Antibody Fv designs against ribosomal protein S8

The starting design was an antibody Fv, a pair of heavy and light variable domains, modelled on 30S ribosomal protein S8 from a Micrarchaeota archaeon. All structures and effects on binding described here were computed predictions, and none was measured.

Target sequence: MSVDPFAEVVNQIKTSARVGKREIILKRNNRLIRNVLNVLKEEGYIQGFELIGDGYLQMLKVTLIPERIREFQVVNPRTPVKYLEIIQKEMQYLPSYVEGILILTTPKGVMSNRKAKELKIGGRIIAYIF

Starting design: VH: EVQLQQSGPELVKPGASVKMSCKASGYIPGGRFMHWVKQKPGQGLEWIGYIILGYGITKYNEKFKGKATLTSDKSSSTAYMELSSLTSEDSAVYYCARAATMAYWGQGTLVTVSA VL: DIVMTQSPATLSVTPGDRVSLSCRASQSILEGVHWYRQKSHESPRLLIKYATTLASGIPSRFSGSGSGSDFTLSINSVEPEDVGVYYCQNDLYYPYTFGSGTKLEIK

A model of the two together, with the target as the first chain:
Amino acid sequence: MSVDPFAEVVNQIKTSARVGKREIILKRNNRLIRNVLNVLKEEGYIQGFELIGDGYLQMLKVTLIPERIREFQVVNPRTPVKYLEIIQKEMQYLPSYVEGILILTTPKGVMSNRKAKELKIGGRIIAYIF
Amino acid sequence: EVQLQQSGPELVKPGASVKMSCKASGYIPGGRFMHWVKQKPGQGLEWIGYIILGYGITKYNEKFKGKATLTSDKSSSTAYMELSSLTSEDSAVYYCARAATMAYWGQGTLVTVSA
Amino acid sequence: DIVMTQSPATLSVTPGDRVSLSCRASQSILEGVHWYRQKSHESPRLLIKYATTLASGIPSRFSGSGSGSDFTLSINSVEPEDVGVYYCQNDLYYPYTFGSGTKLEIK
């Protein structure tokens, strides 16, 4: 029995990128996973993803940019952060102020710390990547 | 504010090639995708492909393989598209659009192919 | 290739009307649809991404709904500046096809 599909995907992407794989297939395909992949695509950590399989079973083929992915971790427990606290959390999880992102769930959707600061909203940190 | 500046209009003869440019100004956090889109006069939008700036990784609509070639200049955030073997069917406005969701658009480059 | 079918082709409205524009994908693309408006002689502008998420700077009178293969763009009170052609786009299967567009005009 799978315990956490999101954590499984995060680990698969991290380990695959470390060995230089450019394409992987995710057997886990839910809305949270796709929302996070869209953030990674927008921020340039992956080239993209597409659905594969027939209309009854759809898996995700993810094209990675392995040289952009040094670390990718879930944050457990998911950590609440107010808009004004985001910078403190960046210093806690990221190697510098110019490298990496936090991935948050917010009332306006899953987004990066950069987008959350632009919108001036807080949320819960669910992962980080750099 | 992000601005995309495309090269000027081109009047070209059938069989020739044309190369157009799209340069981003301003900082675009995270977004490295440059998409290209064709629009014939009075018609809809047609996705050509994208290039990932800095890496040179490309993806093409199969319809445009052999017609369009996407390249970029790593140092200046400039993307290029070359169209080859031009015919009247290639007469269109060509847009560049930046970010994975095509949030930022250039002003378009008009290409007119006439004998 | 995913075919994105938009209806109606043309919609004539009075300012203040609530309108809905339809987009149907030829197979499920989950929430992988974006909406653009193109005013006459202008570049397209992103309105809605991922079916429901309002793009930056877009007025709240715009909203999107749907998932799977049926999607709707709604404008709850049309303003004269909303005249233009509206396109939906698939982004979950290559190529990233656009719909044929819906022209919105004022009576």
């Amino acid at each position: 029995m799978s315990v956490d599909p999101f954590a499984e995907v995060v680990n698969q992407i991290k380990t695959s990128a470390r060995v230089g794989k450019r394409e992987i297939i995710l057997k886990r395909n839910n809305r949270l996973i796709r929302n996070v992949l869209n953030v990674l695509k927008e921020e340039g950590y992956i080239q993209g993803f597409e659905l594969i399989g027939d209309g009854y079973l759809q898996m995700l083929k993810v094209t990675l940019i392995p040289e952009r992915i040094r670390e990718f971790q879930v944050v457990n427990p998911r950590t609440p952060v107010k808009y004004l606290e985001i910078i403190q959390k960046e210093m806690q999880y990221l190697p510098s102020y110019v490298e990496g992102i936090l991935i948050l769930t917010t009332p306006k959707g899953v987004m990066s710390n950069r987008k959350a600061k632009e919108l001036k909203i807080g949320g819960r940190i669910i992962a980080y990547i750099f | 504010e992000v601005q995309l500046q495309q090269s000027g209009p081109e009047l070209v003869k059938p069989g020739a090639s044309v190369k157009m440019s799209c340069k981003a100004s301003g900082y675009i956090p995270g977004g490295r995708f440059m998409h290209w889109v064709k629009q014939k006069p009075g018609q809809g939008l047609e996705w050509i492909g994208y290039i990932i700036l800095g890496y040179g990784i490309t993806k093409y609509n199969e319809k445009f393989k052999g017609k369009a070639t996407l390249t970029s200049d790593k140092s200046s955030s400039t993307a290029y598209m070359e169209l080859s073997s031009l015919t009247s069917e290639d007469s269109a406005v060509y847009y560049c659009a930046r970010a994975a969701t095509m949030a930022y658009w250039g002003q378009g480059t008009l290409v007119t192919v006439s004998a | 290739d995913i075919v994105m079918t938009q209806s109606p082709a043309t919609l004539s409205v009075t300012p203040g009307d609530r309108v809905s524009l339809s987009c149907r994908a030829s197979q499920s693309i989950l929430e992988g649809v974006h909406w653009y408006r193109q005013k006459s002689h202008e570049s397209p502008r992103l309105l809605i991404k991922y079916a429901t998420t309002l793009a930056s700077g877009i007025p709240s009178r715009f909203s999107g709904s749907g998932s799977g293969s049926d999607f709707t763009l709604s404008i709850n009170s049309v303003e004269p500046e909303d005249v233009g052609v509206y396109y939906c786009q698939n982004d979950l299967y290559y190529p990233y096809t656009f719909g044929s567009g819906t022209k919105l005009e004022i009576k």

Residues are numbered sequentially along each chain. Antibody residues are marked heavy or light.

The light chain lay across a target helix and a neighbouring strand. Light Glu31 formed salt bridges with target Arg31 and Arg34, light Tyr96 hydrogen-bonded to target Lys41, and light Leu30, Leu92 and Tyr93 gathered around target Leu51. The heavy chain reached target Lys41, Glu42, Gln47, Ile65 and Arg68. Each round made one swap in the reference, the best design up to that point.

1. Light Asp91, in CDR-L3, was swapped to Asn. The aspartate had no consistent target contact. The design ranked about level with the reference, which stayed in place. Asn91 hydrogen-bonded to target Lys41, while light Leu92 and Tyr93 lost hydrogen bonds to target Leu51 and Gln58, respectively. Gains and losses may have cancelled.

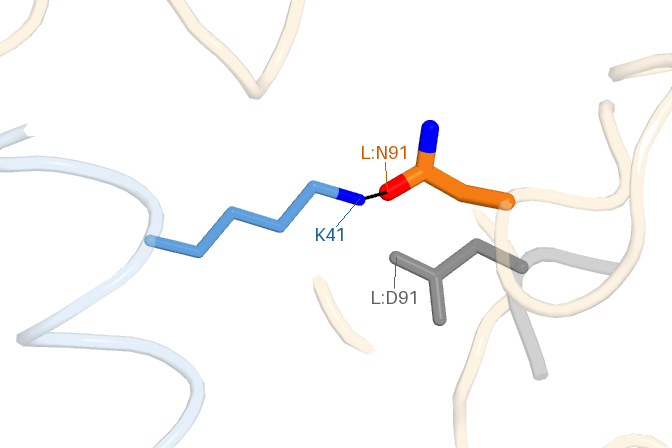
Light Asp91 to Asn beside target Lys41, with the old side chain in gray, the new one in orange and target residues in blue. Dashes in these pictures mark polar contacts in a single prediction; some don't hold up in repeat predictions, and the text doesn't count them.

2. Light Tyr50 to Phe removed the hydroxyl from a CDR-L2 ring that rested on target Asn38. This was predicted to be advantageous, and the design became the reference. Phe50 kept that contact and also met target Glu42, which gained a salt bridge with light Lys49 and a contact with heavy Thr101. A few contacts elsewhere lapsed. The plain ring probably let the antibody settle more closely around Glu42.

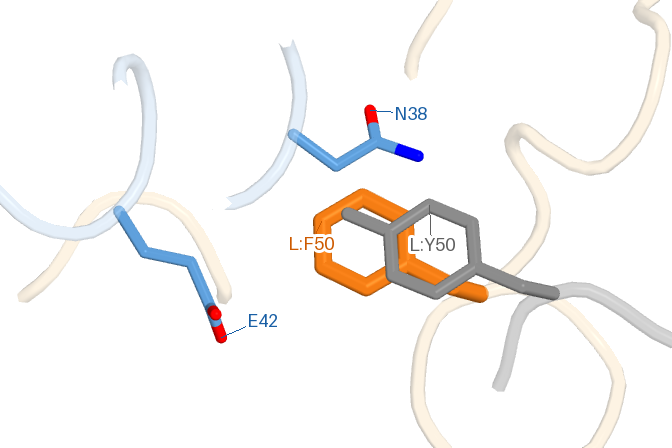
Light Tyr50 to Phe, with target Asn38 and Glu42.

3. Heavy Phe33 to Trp enlarged a CDR-H1 ring that, in the current reference, lay against target Gln47. The variant ranked worse and was dropped. Trp33 touched the same residue and gained no other, so the contacts did not explain the decline.

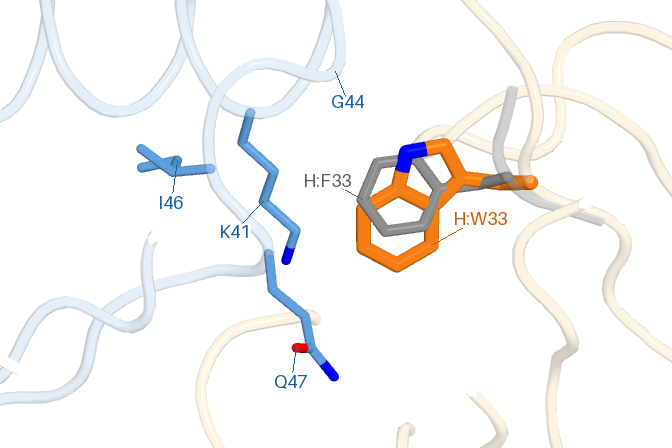
Heavy Phe33 to Trp, with target Lys41, Gly44, Ile46 and Gln47.

4. Heavy Phe33 to Leu replaced the same ring on target Gln47 with a branched aliphatic side chain. The prediction was for severe damage, and Phe stayed. The pose shifted: Leu33 lay against target Lys41 instead, light Lys49 stopped packing against target Glu42, and light Leu92 left target Glu50. The cost may have come from this wider rearrangement.

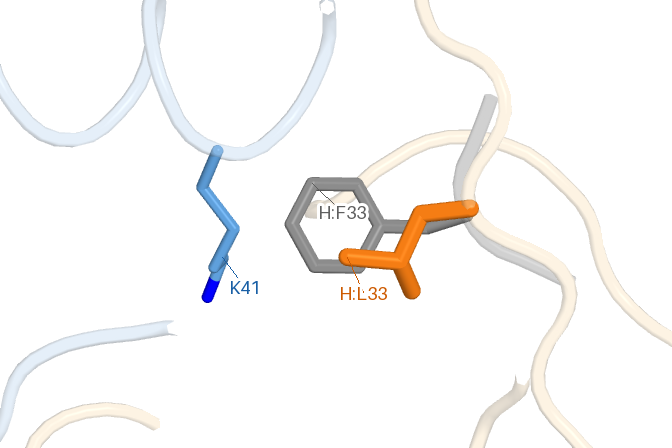
Heavy Phe33 to Leu near target Lys41, with the old antibody laid onto the new pose.

5. Heavy Tyr55, in CDR-H2, was swapped to Trp. The tyrosine lay against target Glu67 and Arg68 and hydrogen-bonded to the arginine. The swap was predicted to be damaging and was not kept. Trp55 covered both residues but made no hydrogen bond, which suggested that the hydroxyl mattered. It can accept a bond from arginine, whereas the tryptophan ring nitrogen only donates.

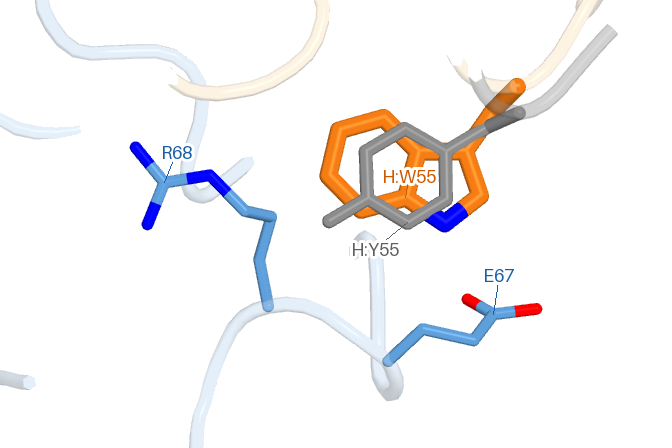
Heavy Tyr55 to Trp, with target Glu67 and Arg68.

6. Heavy Ile57 to Trp changed a CDR-H2 residue that only grazed target Arg22, Gln47 and Ile65. This design ranked far below the reference and was discarded. Trp57 lay against target Ile65 and Glu67, and several other contacts appeared, but heavy Tyr55 lost target Glu67, heavy Thr101 lost target Glu42, and light Glu31 stopped packing against target Arg31. The large ring seemed to gain its place at the expense of existing interactions.

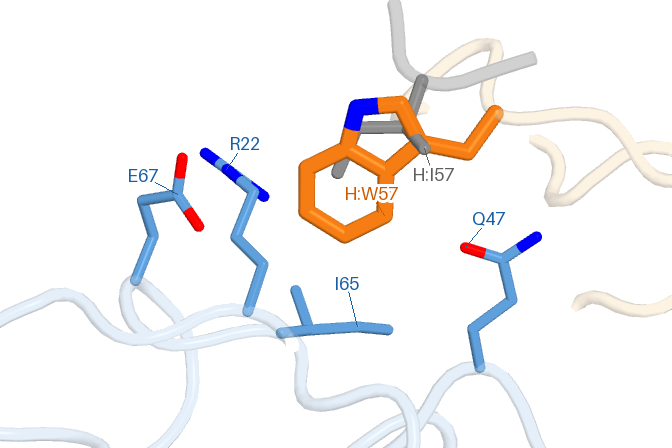
Heavy Ile57 to Trp, with target Arg22, Gln47, Ile65 and Glu67.

7. Light Asp91 was swapped to Trp. In the current reference, the aspartate held target Lys41 through a salt bridge and a backbone hydrogen bond. The result ranked far worse, and Asp remained. The complex could no longer be placed with confidence, so no new contacts could be read. Since Asn had been tolerated in the starting design, bulk and loss of a polar partner for the lysine were likelier causes than loss of charge alone.

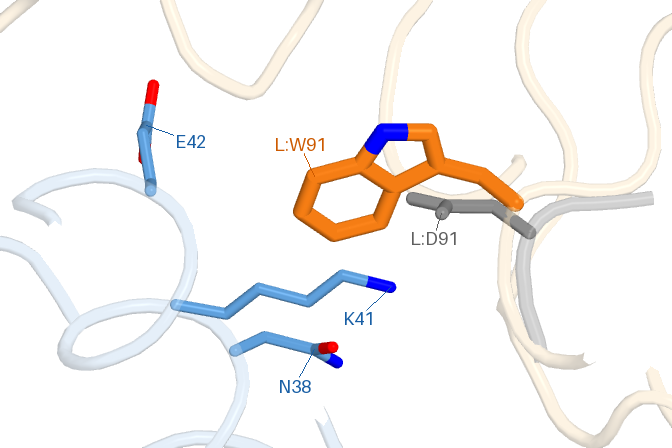
Light Asp91 to Trp, with target Asn38, Lys41 and Glu42.

8. Heavy Tyr55 to Ser kept a hydroxyl but removed the ring that lay on target Glu67 and Arg68 and carried the hydrogen bond to the latter. The variant ranked worse and was set aside. Ser55 made no lasting target contact. Together with the Trp result, this suggested that the position needed both the ring's reach and the hydroxyl at its tip.

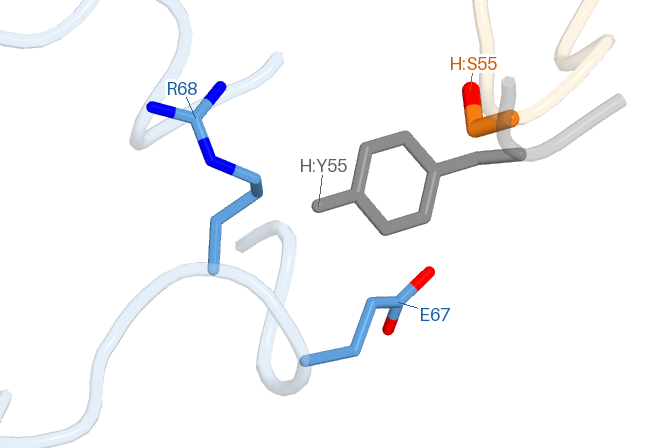
Heavy Tyr55 to Ser, with target Glu67 and Arg68.

9. Light Tyr94 to Thr shortened a CDR-L3 residue that by now just brushed target Gln47. The design ranked better and took over as the reference. Thr94 had no regular contact with the target, leaving the gain unexplained by contacts. Possibly the loop sat more easily without a large, little-used ring.

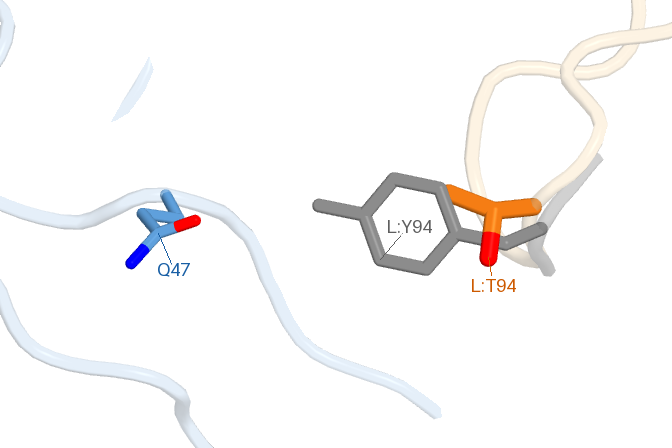
Light Tyr94 to Thr, with target Gln47.

10. Heavy Phe33, still resting on target Gln47, was swapped to Val. The swap was predicted to be tolerated, with no clear gain, so Phe was retained. Val33 made no stable target contact, while light Phe50 picked up contact with target Glu42. The ring was apparently dispensable in this reference. Size alone could not explain why Val fared better than Leu or Trp, although those were tried before light Thr94 was present.

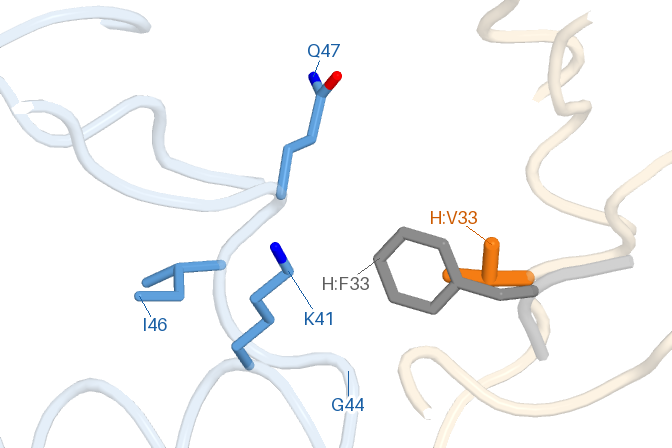
Heavy Phe33 to Val, with target Lys41, Gly44, Ile46 and Gln47.

11. Heavy Gly30 to Pro changed a CDR-H1 residue in faint contact with target Glu42 and Glu43. It ranked worse, and the glycine stayed. Pro30 only skimmed target Arg68, and neighbouring heavy Gly31 lost its backbone hydrogen bond to target Glu42. Heavy Arg32 gained a salt bridge with target Glu43 but came near the likewise positive target Arg114. Proline's restricted backbone probably reshaped the loop unfavorably.

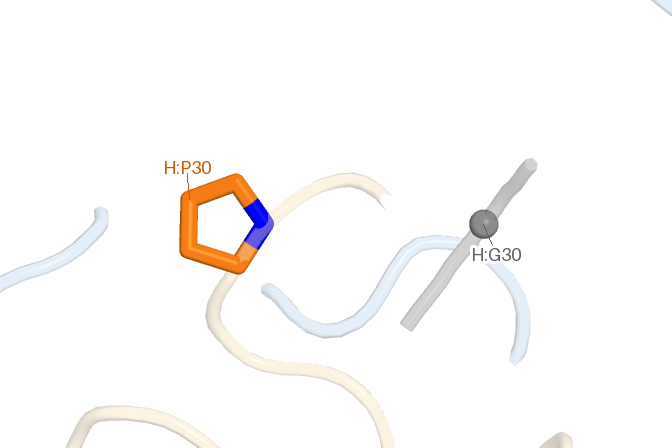
Heavy Gly30 to Pro, with the old antibody laid onto the new pose and no target residue close enough to draw.

12. Heavy Tyr50, which hydrogen-bonded to target Gln47, was swapped to Thr. The change was predicted to be damaging and was not carried forward. Thr50 had no dependable target contact, and light Tyr96 lost its hydrogen bond to target Lys41. The tyrosine may have both reached the target and helped position the adjacent light-chain loop.

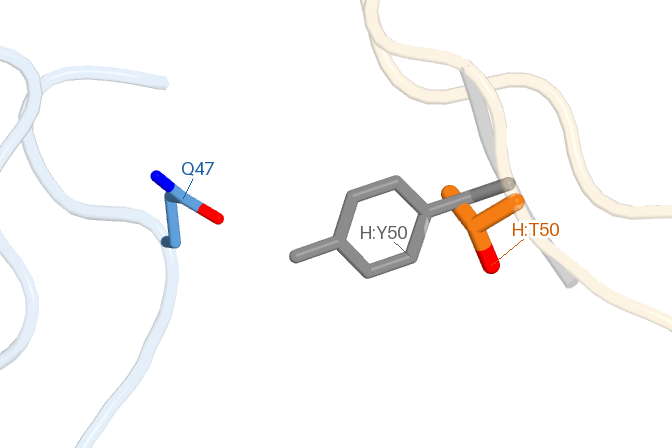
Heavy Tyr50 to Thr, with target Gln47.

13. Light Gly32 to Gln added a side chain at a CDR-L1 position with no persistent target contact. The design ranked above the reference and replaced it. Gln32 hydrogen-bonded to target Asn38 and lay against target Phe49. Heavy-chain contacts also shifted, with heavy Tyr55 gaining a hydrogen bond to target Arg68 and heavy Ile52 losing target Gln47 and Ile65. Glutamine likely filled unused space between helix and strand while offering the asparagine a matching amide.

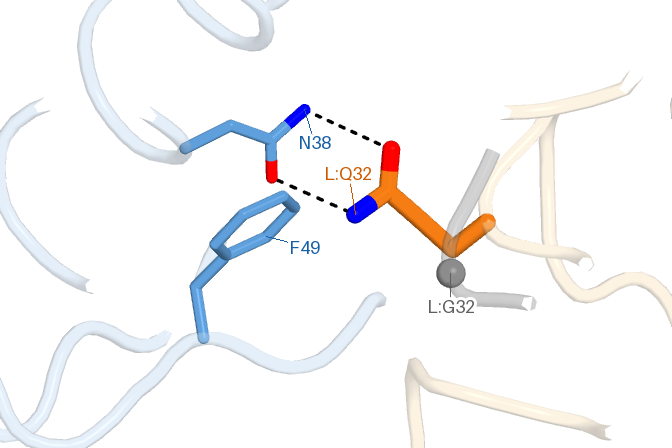
Light Gly32 to Gln, with target Asn38 and Phe49.

14. Light Tyr96 to Arg changed the CDR-L3 residue that hydrogen-bonded to target Lys41. The variant ranked worse, leaving the reference unchanged. Arg96 lost that bond and made only marginal contact with target Gln47, and the heavy-chain contact shifts of the previous round reversed. A positive side chain was probably a poor neighbour for the lysine.

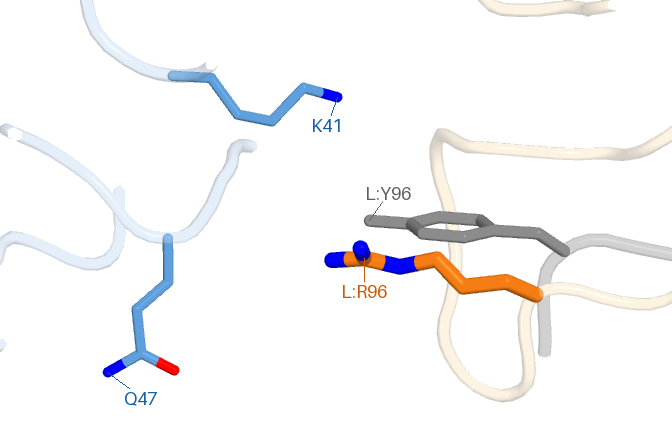
Light Tyr96 to Arg, with target Lys41 and Gln47.

The best design came from round 13 and carried three light-chain swaps: Tyr50 to Phe, Tyr94 to Thr and Gly32 to Gln. It ranked far better than the start, and its interface was predicted with confidence.

Final design: VH: EVQLQQSGPELVKPGASVKMSCKASGYIPGGRFMHWVKQKPGQGLEWIGYIILGYGITKYNEKFKGKATLTSDKSSSTAYMELSSLTSEDSAVYYCARAATMAYWGQGTLVTVSA VL: DIVMTQSPATLSVTPGDRVSLSCRASQSILEQVHWYRQKSHESPRLLIKFATTLASGIPSRFSGSGSGSDFTLSINSVEPEDVGVYYCQNDLYTPYTFGSGTKLEIK

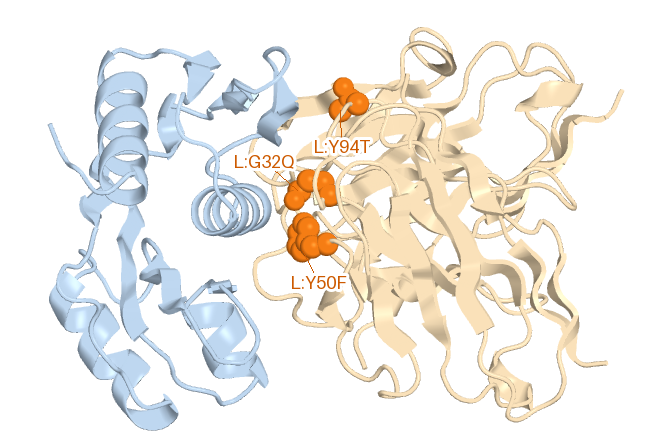
The whole final complex, with the target in pale blue, the antibody in pale orange and side chains that differ from the start as orange spheres.

The predictions favored a binder fitted around the target helix bearing Asn38, Lys41 and Glu42. Lys41 suited acidic or neutral polar partners, supplied by light Asp91 and Tyr96. Asn38 suited a plain aromatic ring at light 50 and an amide at light 32, the latter also reaching target Phe49. On the heavy chain, tyrosines were preferred at 50 and 55, facing target Gln47 and Arg68. Light Glu31 against target Arg31 and Arg34, and light Leu30, Leu92 and Tyr93 around target Phe49 and Leu51, also carried the modelled interface, though they were never varied. Light 94 did better with Thr than Tyr.

The changes to avoid, by these predictions, were tryptophan at heavy 33, 55 or 57 or light 91, leucine at heavy 33, proline at heavy 30, short replacements for heavy Tyr50 and Tyr55, and arginine at light 96 beside target Lys41.